# A helical minibinder against the PkiA carrier domain

The surface covered by this binder was mostly helical, with a serine, a leucine and two methionines lying close together and charged side chains on either side of them. It belonged to the carrier domain of the non-reducing polyketide synthase PkiA from Emericella nidulans. All structures and outcomes here were computed rather than measured, with binding predicted from how a model scored the interface.

Target sequence: KDLVSRVKAVVAEICAVKPSEIQDDSHLADAGVDSLMAMELARELEVAFKCTIALEALVEAETFHDLVQAVQSAL

Starting binder, 80 residues: PSQEERDAARVAHDVLAFAVGEVDAALARGERRVDKPERRLRHLRKHLRILEGYARENPDPAAREMVEEARALLRFLEGQ

Predicted starting complex, target first:
Amino acid sequence: KDLVSRVKAVVAEICAVKPSEIQDDSHLADAGVDSLMAMELARELEVAFKCTIALEALVEAETFHDLVQAVQSAL
Amino acid sequence: PSQEERDAARVAHDVLAFAVGEVDAALARGERRVDKPERRLRHLRKHLRILEGYARENPDPAAREMVEEARALLRFLEGQ
């Protein structure tokens, strides 16, 4: 599976939405992601990809695409 | 414990520590009430249950300490 599909699966599970509802330009806030949930997402992604995501990238991430880029940059 | 159990406990610990830090910072700023939506409280309770289970079965002082802090946090948030 490609990176986008793997990140989408994690987001979908944590946010309780269907993967089909997530587009590159989907805003994380529209899926209900606040600061606490963003931390949870980051930690779950770090587990899934065995990486460390830069805090600055998480703070600046507004869309699903931004989140994928944050993971990609941490690999 | 399995790697999955260790990973879940680490996530739970970090999420709970973040929440404690958020509330501590708000109180340090002089805020007297800290309101959290029910969805956030549910997430905190979920992670507390995970960490409690881990701490019950594994001698881990950091996990035990975080369990106590998170219990106090939830008592505060739910008792305002």

The binder met the target with two helices. Along the first, Asp7 rested on target Val47, Val11 and Asp14 met target Arg43, and Val15 lay against target Leu36 and Glu40. Farther on, Phe18 covered target Ser35, Leu36 and Met39, and Glu22 hydrogen-bonded to the same serine.

On the second helix, Arg40 and Leu44 closed around target Leu36, with the arginine also pairing with target Asp34. Binder Arg39 and His43 touched target Met37, while binder His43, Lys46 and His47 made polar contacts with target Glu40. Each mutant was built on the best design up to that point, the baseline, and compared with it.

## Arginine in place of Glu4

With arginine in place of Glu4, the modelled interaction got stronger, and this mutant became the baseline. Neither side chain made a lasting contact with the target, so the contacts did not explain the gain.

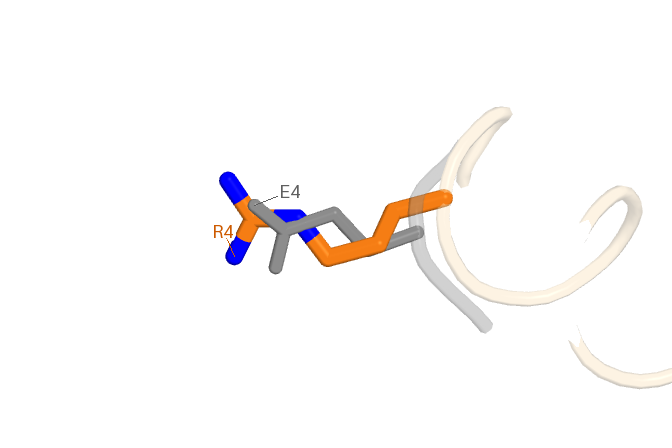
Arginine (orange) in place of Glu4 (gray), with no target residue, elsewhere blue, near enough to be drawn. Throughout, dashed lines are the polar contacts of just the one model drawn; some don't hold up in repeat predictions, and the text doesn't count them.

## Asparagine in place of Phe18

Asparagine in place of Phe18 was strongly disfavored by the calculation. The ring had spread over target Ser35, Leu36 and Met39, and without it the binder could not be placed reliably. A small polar amide was probably a poor cover for that largely hydrophobic patch.

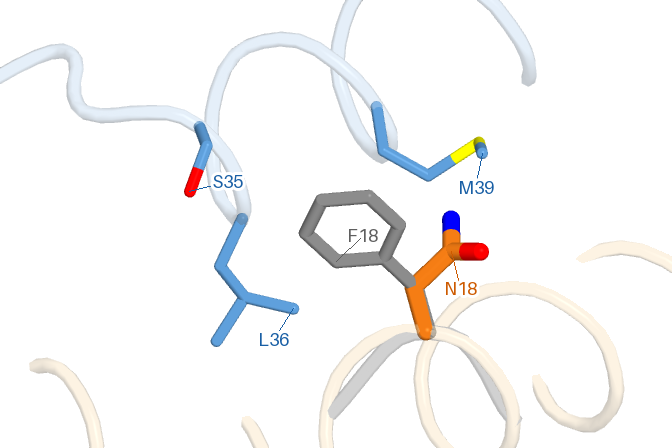
Asparagine in place of Phe18, overlaid on the baseline pose beside target Ser35, Leu36 and Met39.

## Phenylalanine in place of His43

The mutant with phenylalanine in place of His43 was far inferior by the score. In the baseline, the histidine leaned on target Ile14 and hydrogen-bonded to target Glu40, whereas the mutant's position was uncertain. Phenylalanine kept a ring but offered the carboxylate no donor, a likely reason for the loss.

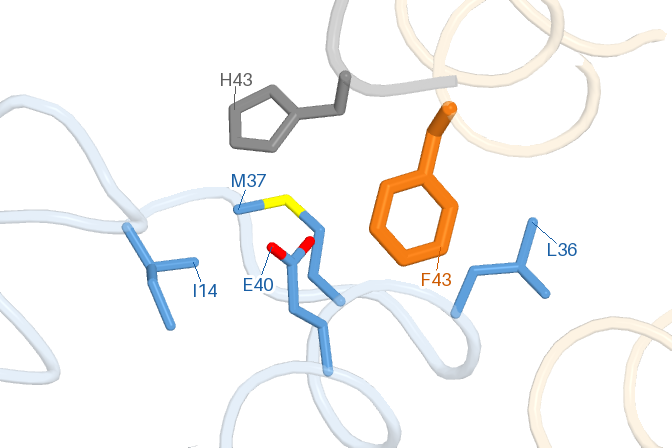
Phenylalanine in place of His43, with target Ile14, Leu36, Met37 and Glu40.

## Asparagine in place of Asp14, phenylalanine in place of Glu22

Combining asparagine in place of Asp14 with phenylalanine in place of Glu22 made the modelled interaction much weaker. The first mutation removed the charge that paired with target Arg43, and the second removed the group that bonded to target Ser35. No dependable complex emerged, and either change could have been responsible.

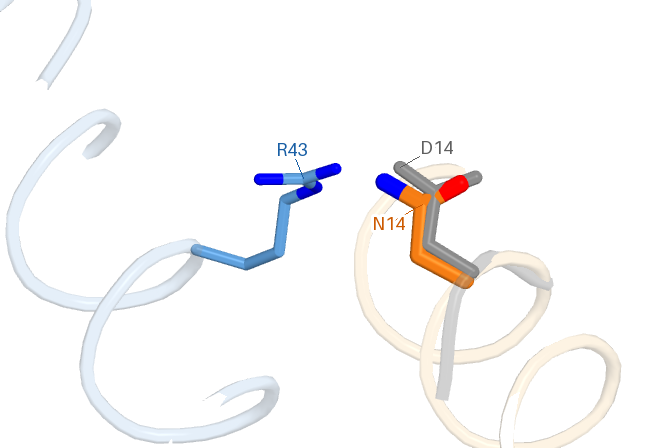
Asparagine in place of Asp14, superposed on the baseline pose near target Arg43.

## Glutamate in place of Asp14, asparagine in place of Phe18

The calculation heavily disfavored glutamate in place of Asp14 together with asparagine in place of Phe18. Glutamate preserved the charge facing target Arg43, but the placement was too doubtful to show whether the salt bridge survived. Because Asn18 alone had already been very costly, this mutant said little about the longer acid.

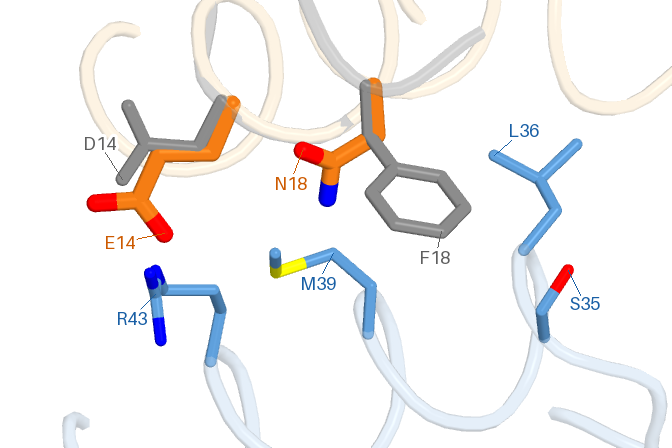
Glutamate in place of Asp14 and asparagine in place of Phe18, overlaid on the baseline pose with target Ser35, Leu36, Met39 and Arg43.

## Lysine in place of Val11, tyrosine in place of His47

Lysine in place of Val11, paired with tyrosine in place of His47, was far inferior by the score. The valine had nestled against target Arg43 and Glu44, and the histidine had lain on target Glu40 and hydrogen-bonded to it. The mutant had no well-defined binding mode, and this result alone could not separate the two mutations.

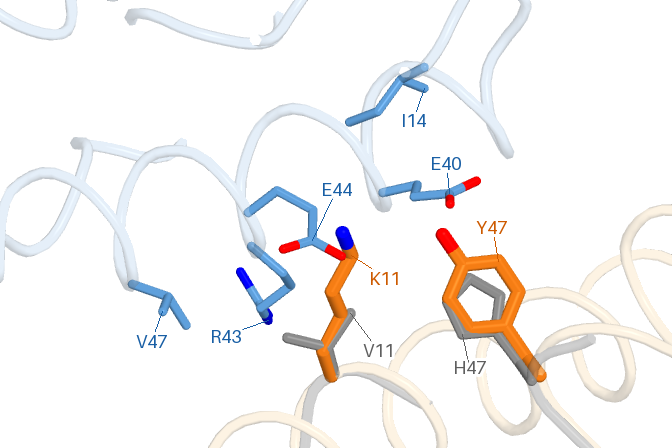
Lysine in place of Val11 and tyrosine in place of His47, set on the baseline pose with target Ile14, Glu40, Arg43, Glu44 and Val47.

## Glutamine in place of Glu22

Glutamine in place of Glu22 left the modelled interaction essentially unchanged and was not carried forward. The amide kept the hydrogen bond to target Ser35, suggesting that this contact did not need a negative charge. Elsewhere, binder Ala19 reached target Leu36 and binder Arg40 reached target Met37, without net benefit.

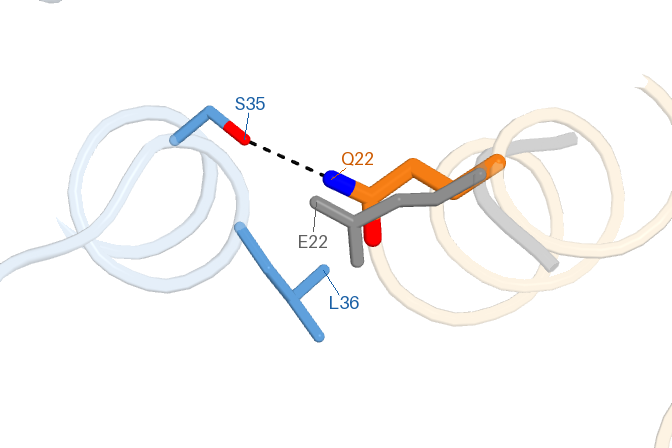
Glutamine in place of Glu22, beside target Ser35 and Leu36.

## Asparagine in place of Glu22

With asparagine in place of Glu22, the modelled interaction became much weaker, and the binder's position could no longer be trusted. Asparagine carries the same amide as glutamine on a chain one methylene shorter, so it may simply have fallen short of target Ser35.

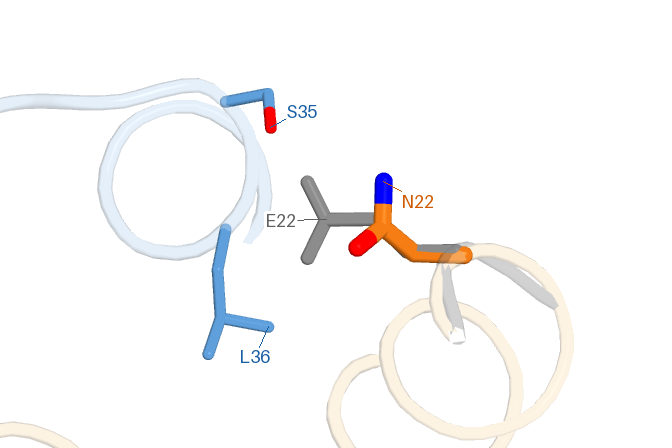
Asparagine in place of Glu22, superposed on the baseline pose with target Ser35 and Leu36.

## Tyrosine in place of His47

On its own, tyrosine in place of His47 was favored by the calculation, and it joined Arg4 in the baseline. It kept the packing and hydrogen bond with target Glu40 and added a bond to target Glu44, plausibly through the longer reach of its hydroxyl. Binder Ala19 also settled against target Leu36, and binder His43 against target Glu40. This pointed to Lys11 as the liability in the earlier double mutant.

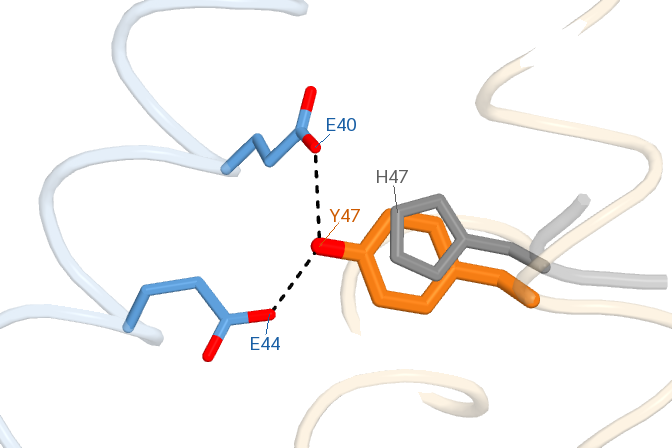
Tyrosine in place of His47, with target Glu40 and Glu44.

## Lysine in place of Glu22

Lysine in place of Glu22 was inferior by the score. Where glutamate had hydrogen-bonded to target Ser35, lysine only grazed it. Taken with the two amides, this suggested that the serine was best met by a hydrogen-bond acceptor on a side chain of glutamate's length.

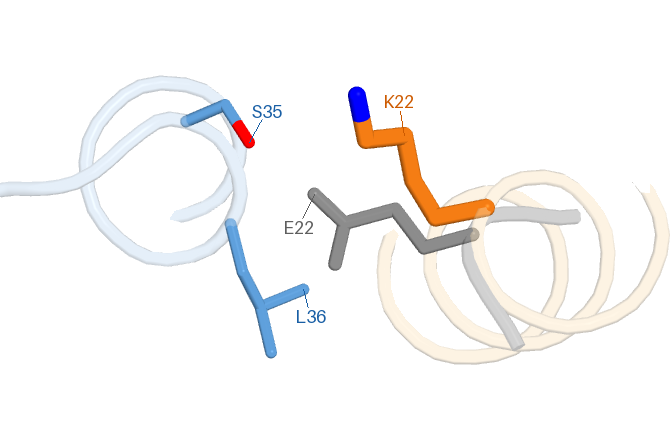
Lysine in place of Glu22, near target Ser35 and Leu36.

## Asparagine in place of Val15, isoleucine in place of Phe18

Asparagine in place of Val15 and isoleucine in place of Phe18 together weakened the modelled interaction greatly. The valine had touched target Glu40 and the ring had covered target Ser35, Leu36 and Met39, but the mutant found no convincing arrangement. Isoleucine may have been too small a replacement, although the accompanying mutation left that open.

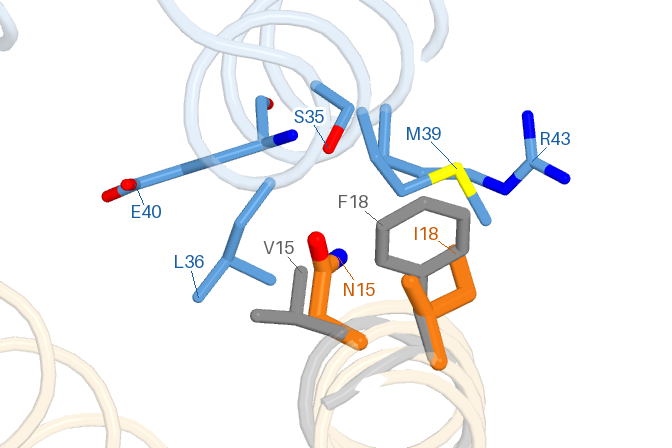
Asparagine in place of Val15 and isoleucine in place of Phe18, overlaid on the baseline pose with target Ser35, Leu36, Met39, Glu40 and Arg43.

## Serine in place of Val11, leucine in place of Arg40

A mutant carrying serine in place of Val11 and leucine in place of Arg40 was strongly disfavored, and its docking was unreliable. The valine had contacted target Arg43 and Glu44, while the arginine had lain along target Leu36. With both helices altered, the loss could not be assigned to either.

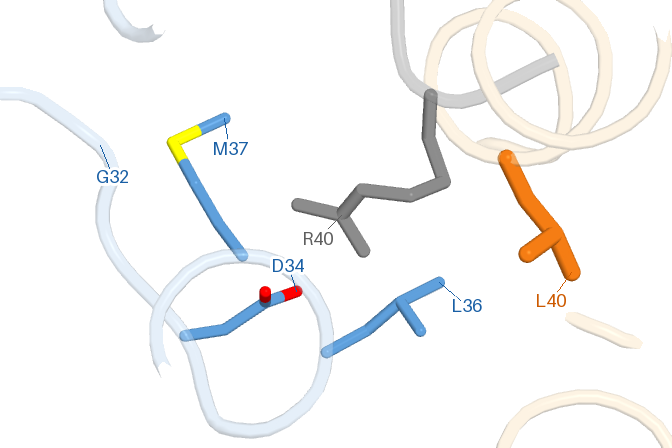
Leucine in place of Arg40, set on the baseline pose with target Gly32, Asp34, Leu36 and Met37.

## Isoleucine in place of Arg40

By the score, isoleucine in place of Arg40 was far inferior. Although hydrophobic, it scarcely reached target Leu36, against which the arginine had rested. Length probably mattered, and perhaps charge too, since the arginine had paired with target Asp34 in the starting complex.

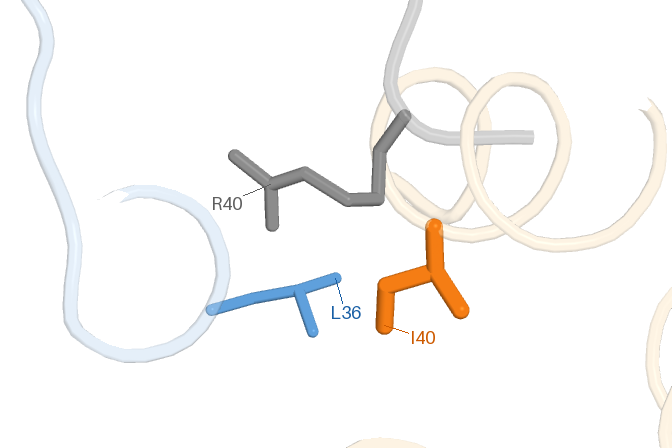
Isoleucine in place of Arg40 near target Leu36, with the baseline binder superposed on the mutant's pose.

## Tyrosine in place of Lys36, lysine in place of His43

Tyrosine in place of Lys36 with lysine in place of His43 proved superior by the score, and both entered the baseline. Binder position 36, in a loop, had no persistent target contact before or after. Lys43 still lay against target Glu40 but now formed a salt bridge with it, and exchanged the histidine's packing on target Ile14 for a hydrogen bond to its backbone. Target Leu36 gained binder Val15 as a neighbor and lost binder Ala19. The lysine's contacts offered a plausible explanation, but neither mutation was tested alone.

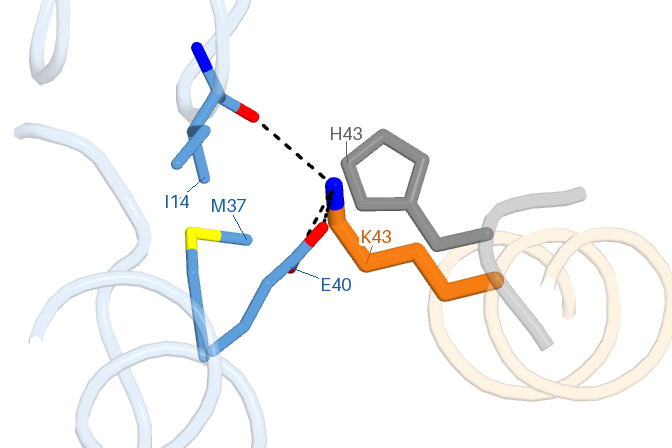
Lysine in place of His43, with target Ile14, Met37 and Glu40.

## Serine in place of Phe18

The modelled interaction got much weaker with serine in place of Phe18, and no credible complex formed. As with asparagine, a small polar group presumably could not replace the broad contact between the ring and target Ser35, Leu36 and Met39.

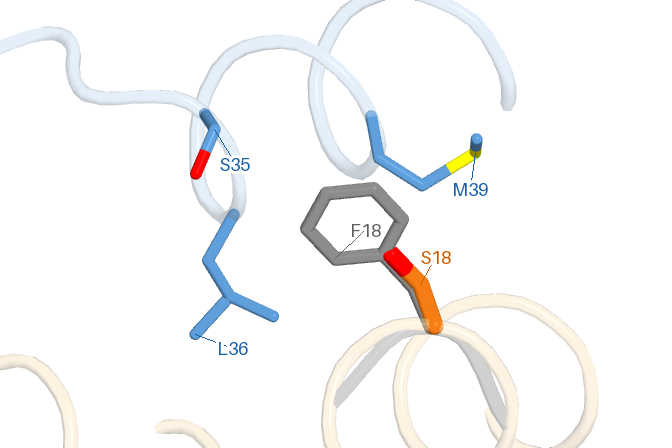
Serine in place of Phe18, overlaid on the baseline pose with target Ser35, Leu36 and Met39.

## Arginine in place of Val11

Arginine in place of Val11 was heavily disfavored by the calculation. Valine had fitted against target Arg43 and Glu44, whereas the mutant's contacts were too uncertain to read. Like lysine before it, a long cation may have crowded this site or been repelled by target Arg43.

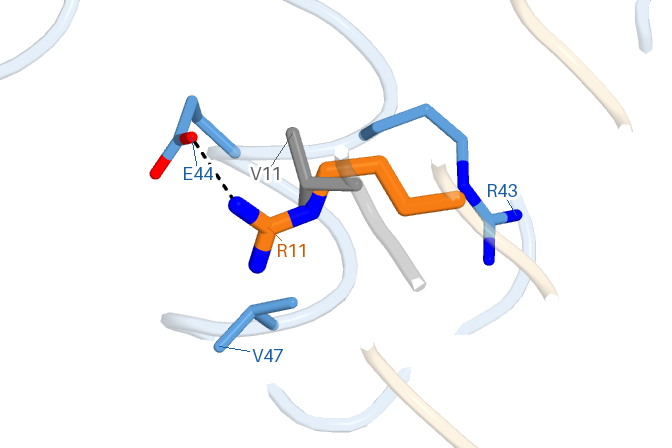
Arginine in place of Val11, with target Arg43, Glu44 and Val47.

## The resulting design and the target's preferences

The best design carried arginine in place of Glu4, tyrosine in place of Lys36, lysine in place of His43 and tyrosine in place of His47. It was far superior to the start by the score, and its interface was predicted with confidence.

Final binder: PSQRERDAARVAHDVLAFAVGEVDAALARGERRVDYPERRLRKLRKYLRILEGYARENPDPAAREMVEEARALLRFLEGQ

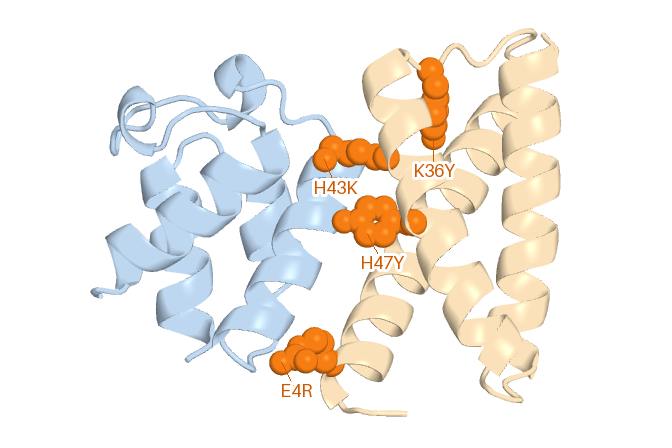
The whole final complex, with the target pale blue, the binder pale orange and the side chains that differ from the start as orange spheres.

On the binder's first helix, the predictions favored phenylalanine at 18 over the patch around target Leu36, a compact valine at 11, and glutamate or glutamine at 22 to reach target Ser35. Binder Asp14 paired with target Arg43, and binder Val15 and Leu44 helped enclose target Leu36, though none of these three was changed in isolation.

On the second helix, they favored arginine at 40, which in the final complex spanned target Asp34, Ser35 and Leu36. They also favored hydrogen-bond donors facing target Glu40, namely lysine at 43 (introduced along with Tyr36) and tyrosine at 47, whose extra bond to target Glu44 did not persist in the final model. The changes to avoid, by these predictions, were small polar residues at binder position 18, long cations at 11, asparagine or lysine at 22, a shorter hydrophobic side chain at 40, and a ring without a donor at 43.